A helical minibinder against a Pasteurellaceae BRO-N domain-containing protein

Target, the BRO-N domain-containing protein: MSNQLTFQSIALTAISRNNQTYISASDLARALQYADASSIVRIFSRNEDEFTADMSDTVKLTVSGNLETTSRIFSLRGCHLIAMFARTPVAKEFRKWVLDILDKEVSQNSVEKQPLADTTTDQEAVQVITKLFHSLNGGYELATEIQRNQPYLARELEKQIGGHFIYNLQGPTRNALDAARKYIQAKSERIAIVRGMVSLLDGLPTPQPTVPVRKQYGRRDF

Starting binder, 89 residues: DEDEDEEEEIEELLEELRKNLDAYEERLEKARRAYKKYEDGEITKSELMKEIRELIDSMSTLISSFYKFAELIEKNYLKKRRRRRRRRR

In silico complex, binder last:
Amino acid sequence: MSNQLTFQSIALTAISRNNQTYISASDLARALQYADASSIVRIFSRNEDEFTADMSDTVKLTVSGNLETTSRIFSLRGCHLIAMFARTPVAKEFRKWVLDILDKEVSQNSVEKQPLADTTTDQEAVQVITKLFHSLNGGYELATEIQRNQPYLARELEKQIGGHFIYNLQGPTRNALDAARKYIQAKSERIAIVRGMVSLLDGLPTPQPTVPVRKQYGRRDF
Amino acid sequence: DEDEDEEEEIEELLEELRKNLDAYEERLEKARRAYKKYEDGEITKSELMKEIRELIDSMSTLISSFYKFAELIEKNYLKKRRRRRRRRR
């Protein structure tokens, strides 16, 4: 799943891999004010002994339409290290920005341990979100059943109500279920007194895994 | 002070979410029963479509309130991280 990060008005595509955020050499070059990715690759090659295996990788990225290119990507730690060697004026600000994102990622991955509200509010929120998860999954199942068993009715509903309404039953329900699952997972590990409720959540129906990988992270609506 | 305002705002959105969730669950139950009755020939297609429309409207309201809640939680989380970094300096 990809999302967008922004550094000083420059949009960077965040690539989620192995529970880490990666940025392509091309995007990193743009952020650091180099002409192209080759400058970044040169910095990496000259200092490769300082990079751990998880700081850099090579992947195939789809650029336009069906075109794929092989690109070097860097974790946020790798991006910070590249910026340590960069000689551009913006490198200092870029390093600060990367550290802010790393702090955010650590906190988001440990949100389940440091709730924003007090324990009582988090318990209520987990209970409500759990019920929401179950109920939205029930609506998704009904929509799926109607589409399977009554395809002409499903099409007629879309036309009469407007495509947005029938689409909203299926699409936003799936997106909302994914967001609810992430929230419950993050909170449940932070609230020791709701561990019994986490066990109940594991028993709830999961939505079908039809969400594209590119929709799981980044600046997006749920 | 600011924490009290944030907690109150969270509680308001959580109560709104609970209210909309209850309404959605009621409409989902009605829509499920209507669909069964339609398959059994007990109600018309027009009657079923009316119940489905109400369900979709209720679902839209619920999802909107959930996004507001989720957005508030993410905003407050980022705000607390910035305050923590300032205090360490």

The binder's two helices lie against a helical site running from target Thr121 to Tyr183, where hydrophobic side chains mix with glycines and charged residues. Residues numbered above 100 always belong to the target, and edited residues to the binder. All structures and effects are computed, not measured by experiment.

Mutant 1. Valine goes in place of Leu21, which packs against target Lys131 and Leu132, and asparagine in place of Arg88, which has no steady contact. Predicted affinity stands above that of the starting design. Val21 keeps both partners and Asn88 stays free, so the contacts do not clearly explain the gain. Both edits carry forward into the current lead.

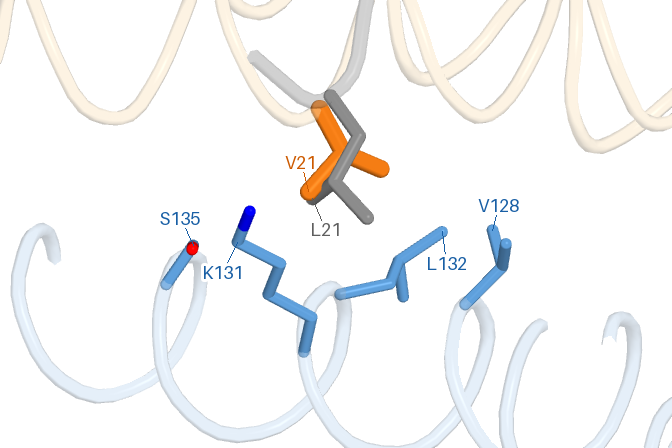
Valine in place of Leu21 near target Lys131 and Leu132, with the old side chain gray, the new one orange and target residues blue. Dashes in these pictures mark polar contacts in a single prediction; the text goes by what most predictions agree on, which may be fewer bonds.

Mutant 2. Leucine replaces Tyr35, proline Tyr38 and glycine Phe69. Tyr35 lies against Leu142, Glu145, Ile146 and Gln150, Tyr38 meets Leu153, and Phe69 grazes Ala125 and Ile129. Together these make for a far worse predicted binder. No reliable pose emerges, perhaps because three aromatic rings go while proline and glycine each destabilize a helix.

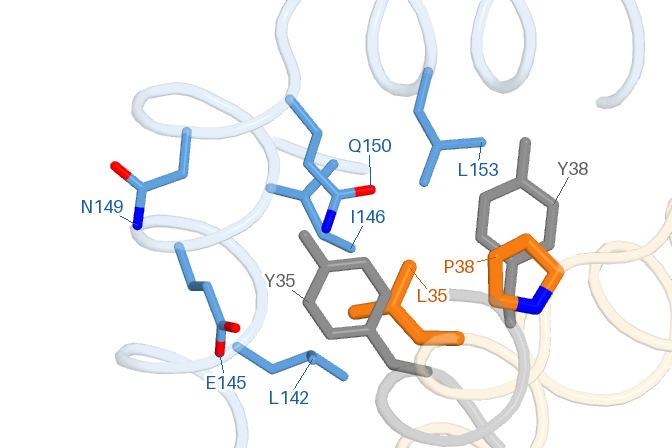
Leucine at 35 and proline at 38, with target Leu142, Ile146 and Leu153.

Mutant 3. Proline replaces Leu28, which covers Gly138 and Leu142; arginine replaces Glu39, which brushes Asn149 and Gln150; and threonine replaces Ile52, which contacts Leu157 and Phe165. The computed binding call is much weaker than for the current lead. Pro28 loses Leu142, Thr52 loses Leu157, and Arg39 makes only glancing contact. Reduced hydrophobic cover and a proline-strained helix are plausible causes.

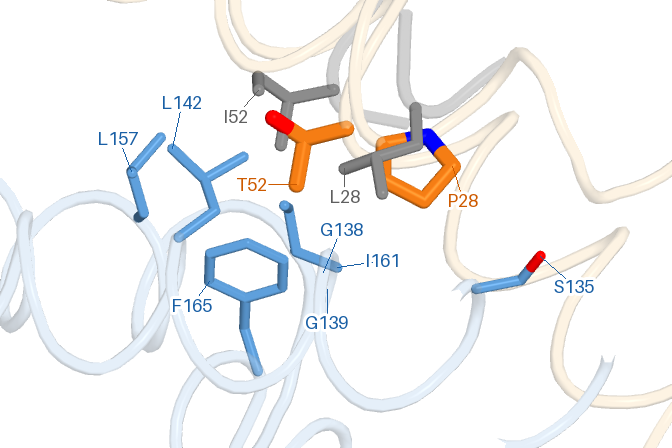
Proline at 28 and threonine at 52, with target Gly138, Leu142, Leu157 and Phe165.

Mutant 4. Lysine goes in place of Leu14, which rests on Glu124, Ala125 and Val128, and tryptophan in place of Arg18, which meets Val128 and forms a salt bridge with Glu124. The pair strongly disfavors binding in the model. Lys14 takes over the bridge but gives up leucine's packing, probably a poor trade. Trp18 lies on Val128 and Lys131, and binder Asp22 loses its bridge to Lys131.

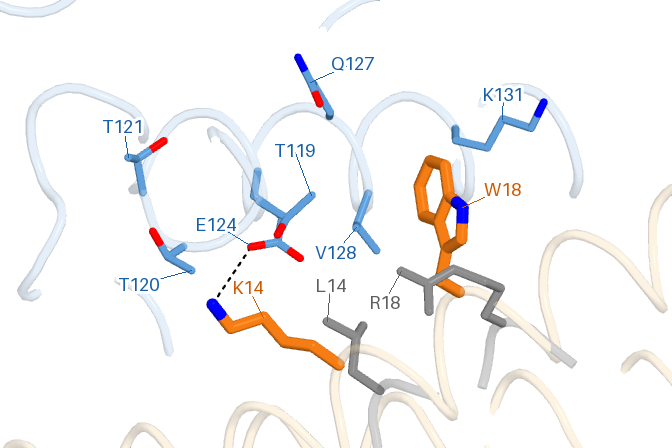
Lysine at 14 and tryptophan at 18, with target Glu124, Val128 and Lys131.

Mutant 5. Methionine replaces Arg18 (on Glu124 and Val128), threonine Val21 (on Lys131 and Leu132) and lysine Leu28 (on Gly138 and Leu142). Modeling suggests the binder loses affinity. The pose shifts: Thr21 keeps its partners, but Met18 cannot bridge to Glu124 and Lys28 leaves Leu142. Lost charge pairing and lost packing may both contribute.

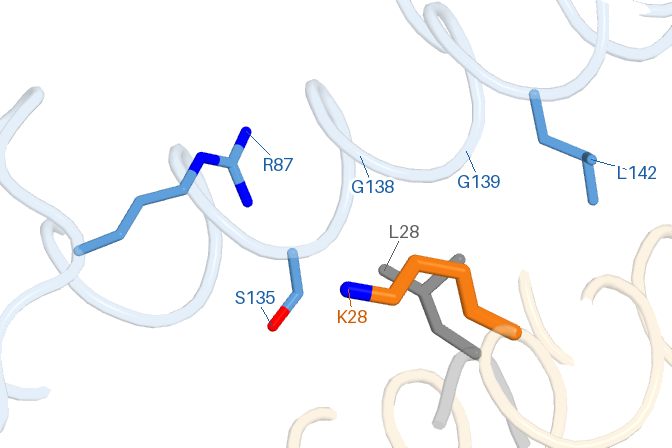
Lysine in place of Leu28, with target Gly138, Gly139 and Leu142.

Mutant 6. Isoleucine goes in place of Val21, which contacts Lys131 and Leu132, and serine in place of Ile52, which contacts Leu157 and Phe165. Predicted affinity stands about level with that of the current lead, which is kept. Ile21 packs as valine does, while Ser52 retains only Phe165. Either both positions tolerate these edits or their effects cancel.

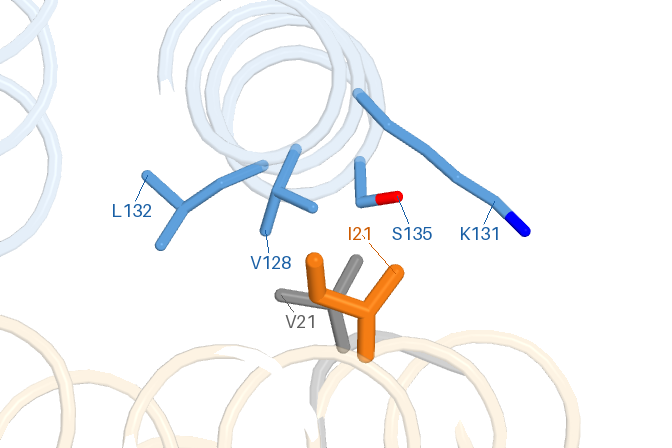
Isoleucine in place of Val21, with target Lys131 and Leu132.

Mutant 7. Alanine replaces Val21, on Lys131 and Leu132, and leucine replaces Phe66, on Ile129, Leu132 and Ala176. Against the target, this makes for a worse predicted binder. Ala21 only brushes Ser135, and Leu66 no longer reaches Ile129. Both smaller side chains likely leave space unfilled around Leu132.

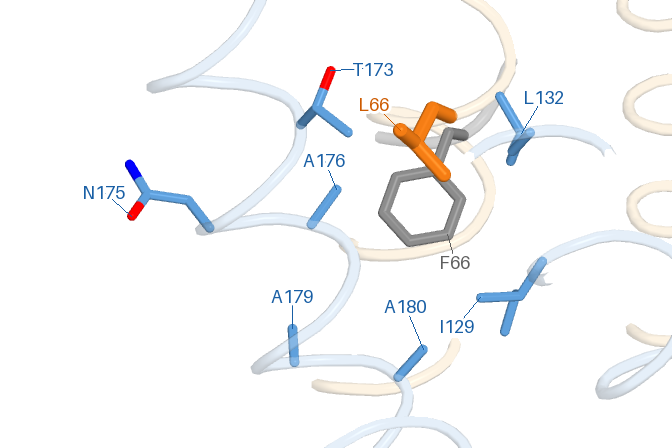
Leucine in place of Phe66, with target Ile129, Leu132 and Ala176.

Mutant 8. Valine replaces Ile56, which packs against Ile161 and Phe165, and leucine replaces Lys80, which has no lasting contact. The computed call is essentially unchanged, and the current lead stays. Val56 keeps Phe165 but loses Ile161, and Leu80 finds no partner. A slightly shorter hydrophobic side chain seems adequate at 56.

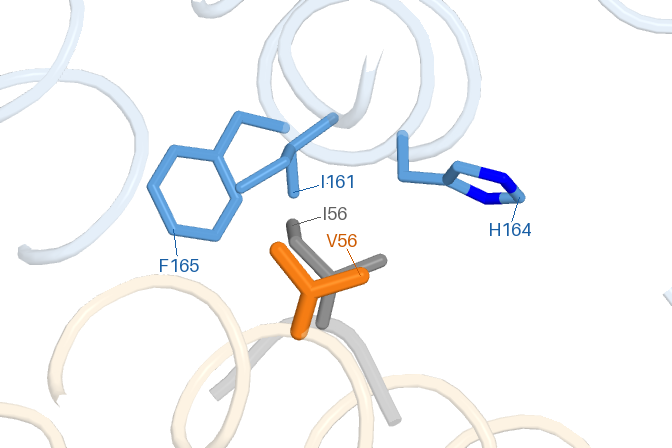
Valine in place of Ile56, with target Ile161 and Phe165.

Mutant 9. Valine goes in place of Tyr24, which covers Ser135 and Leu136, and glutamate in place of Tyr35, which spans Leu142, Glu145, Ile146 and Gln150. These edits heavily disfavor predicted binding. The binder settles differently, with Val24 off Leu136 and Glu35 close to the like charge of Glu145. Repulsion probably compounds the loss of two broad rings.

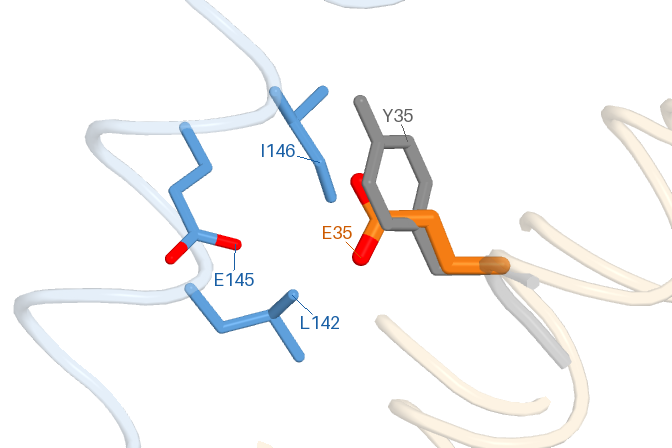
Glutamate in place of Tyr35 near target Leu142, Glu145 and Ile146, with the old binder laid onto the new pose.

Mutant 10. Lysine replaces Leu17, which rests on Val128, and methionine replaces Arg53, which hydrogen-bonds to Gln160. Modeling suggests the binder gives up affinity. Lys17 hardly reaches Val128, and Met53 only skims Gln160 and Tyr217. A charged side chain is probably poor cover for Val128, though the two effects cannot be separated.

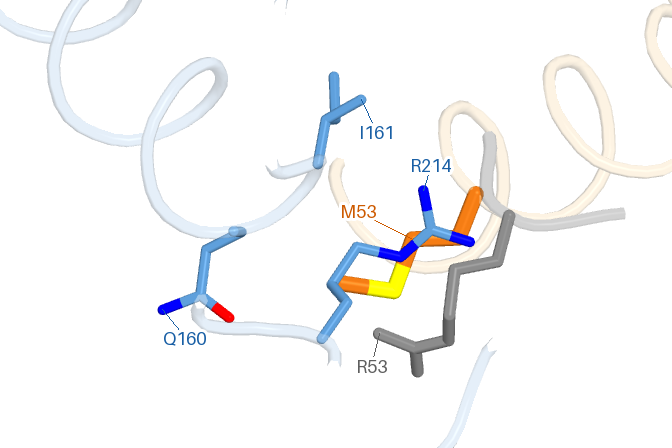
Methionine in place of Arg53, with target Gln160 and Ile161.

Mutant 11. Leucine replaces Ile10, which grazes Thr121; glutamate replaces Leu14, on Glu124, Ala125 and Val128; and threonine replaces Ile73, which has no steady partner. Predicted affinity falls below that of the current lead. Leu10 makes no lasting contact, and Thr73 meets Tyr183 and Lys187. Glu14 hydrogen-bonds to the Ala125 backbone but sits near Glu124 and, like lysine earlier, forfeits leucine's packing, the likely shared problem.

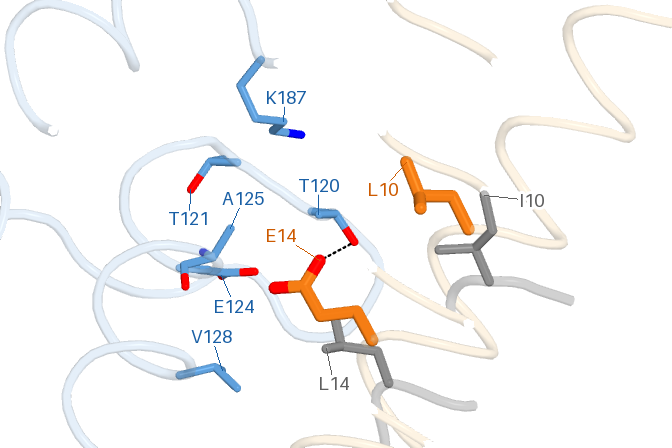
Glutamate at 14 and leucine at 10, with target Thr121, Glu124, Ala125 and Val128.

Mutant 12. Threonine goes in place of Leu28, on Gly138 and Leu142, and valine in place of Ile73, which lacks a steady contact. The result is a worse binder in the model. Val73 reaches Tyr183, but Thr28 merely grazes its neighbors. Like proline and lysine, it fails to pack on Leu142, suggesting that leucine's reach and nonpolar tip matter.

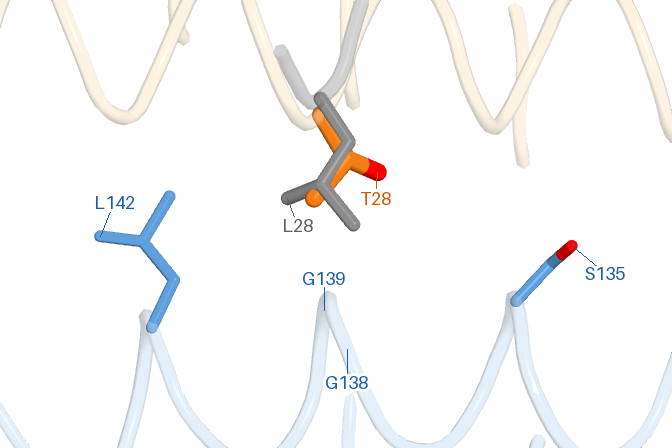
Threonine in place of Leu28, with target Gly138, Gly139 and Leu142.

Mutant 13. Arginine replaces Glu39, which brushes Asn149 and Gln150; tyrosine replaces Leu55, which grazes Leu142; and asparagine replaces Met59, on Leu169. The computed call is improved over the current lead. Arg39 forms a salt bridge with Glu145, and Asn59 keeps Leu169 while hydrogen-bonding to Thr173. Tyr55 packs against Gly139, Leu142 and Leu169 and hydrogen-bonds to the backbone of Gly139 and Ala143. Glycine's missing side chain likely leaves room for the ring. No edit can be credited alone, and all three carry forward.

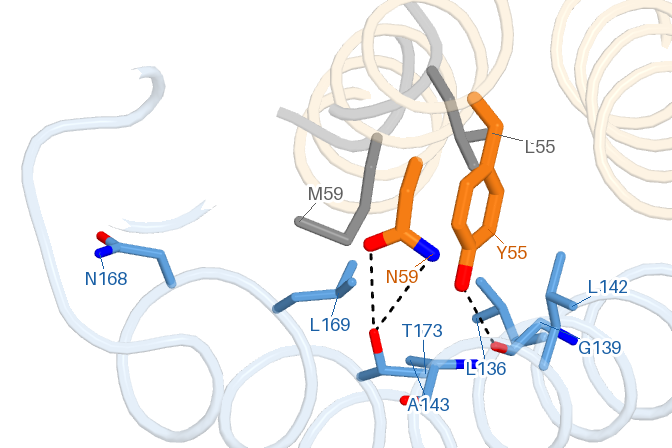
Tyrosine at 55 and asparagine at 59, with target Gly139, Leu142, Ala143, Leu169 and Thr173.

Mutant 14. Arginine replaces Lys45, which lies on Leu153 and bridges to Glu156; alanine replaces Leu48, also on Leu153; and histidine replaces Phe66, among Ile129, Leu132, Ala176, Ala179 and Ala180. The combination sharply disfavors modeled binding. Arg45 loses the bridge, Ala48 loses contact, and His66 keeps only Leu132 and Ala176. As with leucine, the replacement at 66 seems to underfill this nonpolar patch.

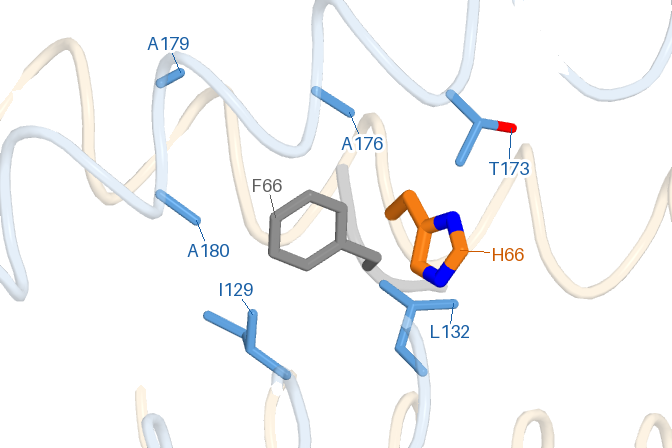
Histidine in place of Phe66, with target Ile129, Leu132, Ala176, Ala179 and Ala180.

Mutant 15. Arginine goes in place of Glu7, which hydrogen-bonds to Thr121, and methionine in place of Arg53, which hydrogen-bonds to the Gln160 backbone. Modeling suggests the binder gains affinity. Arg7 has no steady partner, while Met53 now packs against Leu157, Gln160 and Ile161. That packing may help, but methionine made little contact in mutant 10, so any benefit probably depends on the surrounding sequence. Both edits are kept.

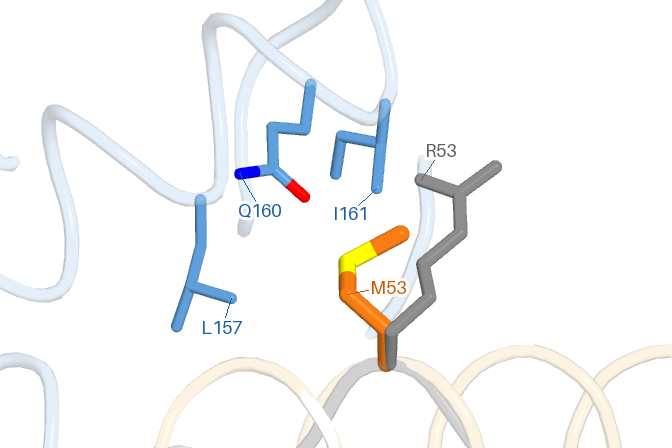
Methionine in place of Arg53, with target Leu157, Gln160 and Ile161.

Mutant 15 is the best design overall, with a confidently modeled interface and far better predicted binding than the start. It carries Arg7, Val21, Arg39, Met53, Tyr55, Asn59 and Asn88.

Final binder: DEDEDEREEIEELLEELRKNVDAYEERLEKARRAYKKYRDGEITKSELMKEIMEYIDSNSTLISSFYKFAELIEKNYLKKRRRRRRRNR

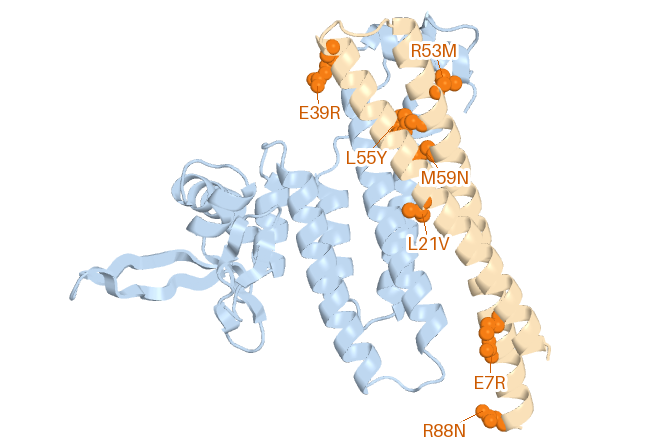
The final complex, with the target pale blue, the binder pale orange and side chains that differ from the start as orange spheres.

Against this target, the predictions favor continuous hydrophobic cover. On the binder's first helix, that means Leu14 and Leu17 over Val128, valine or isoleucine at 21 against Leu132, Tyr24 over Leu136, and Leu28 and Tyr35 over Leu142. On the second, it means Leu48 on Leu153, Met53 by Leu157 and Ile161, Tyr55 at Gly139, and Phe66 between Ile129 and Ala180. Favored polar partners are binder Asp22 and Glu25 for target Lys131, Arg39 for Glu145, Lys45 for Glu156 and Asn59 for Thr173.

Positions 52 and 56 appear more forgiving. Since every edit came with others, the warnings are inferences: avoid charges at 14, 17 and 28, acids facing Glu124 or Glu145, smaller replacements for the interface aromatics, and proline or glycine within the helices.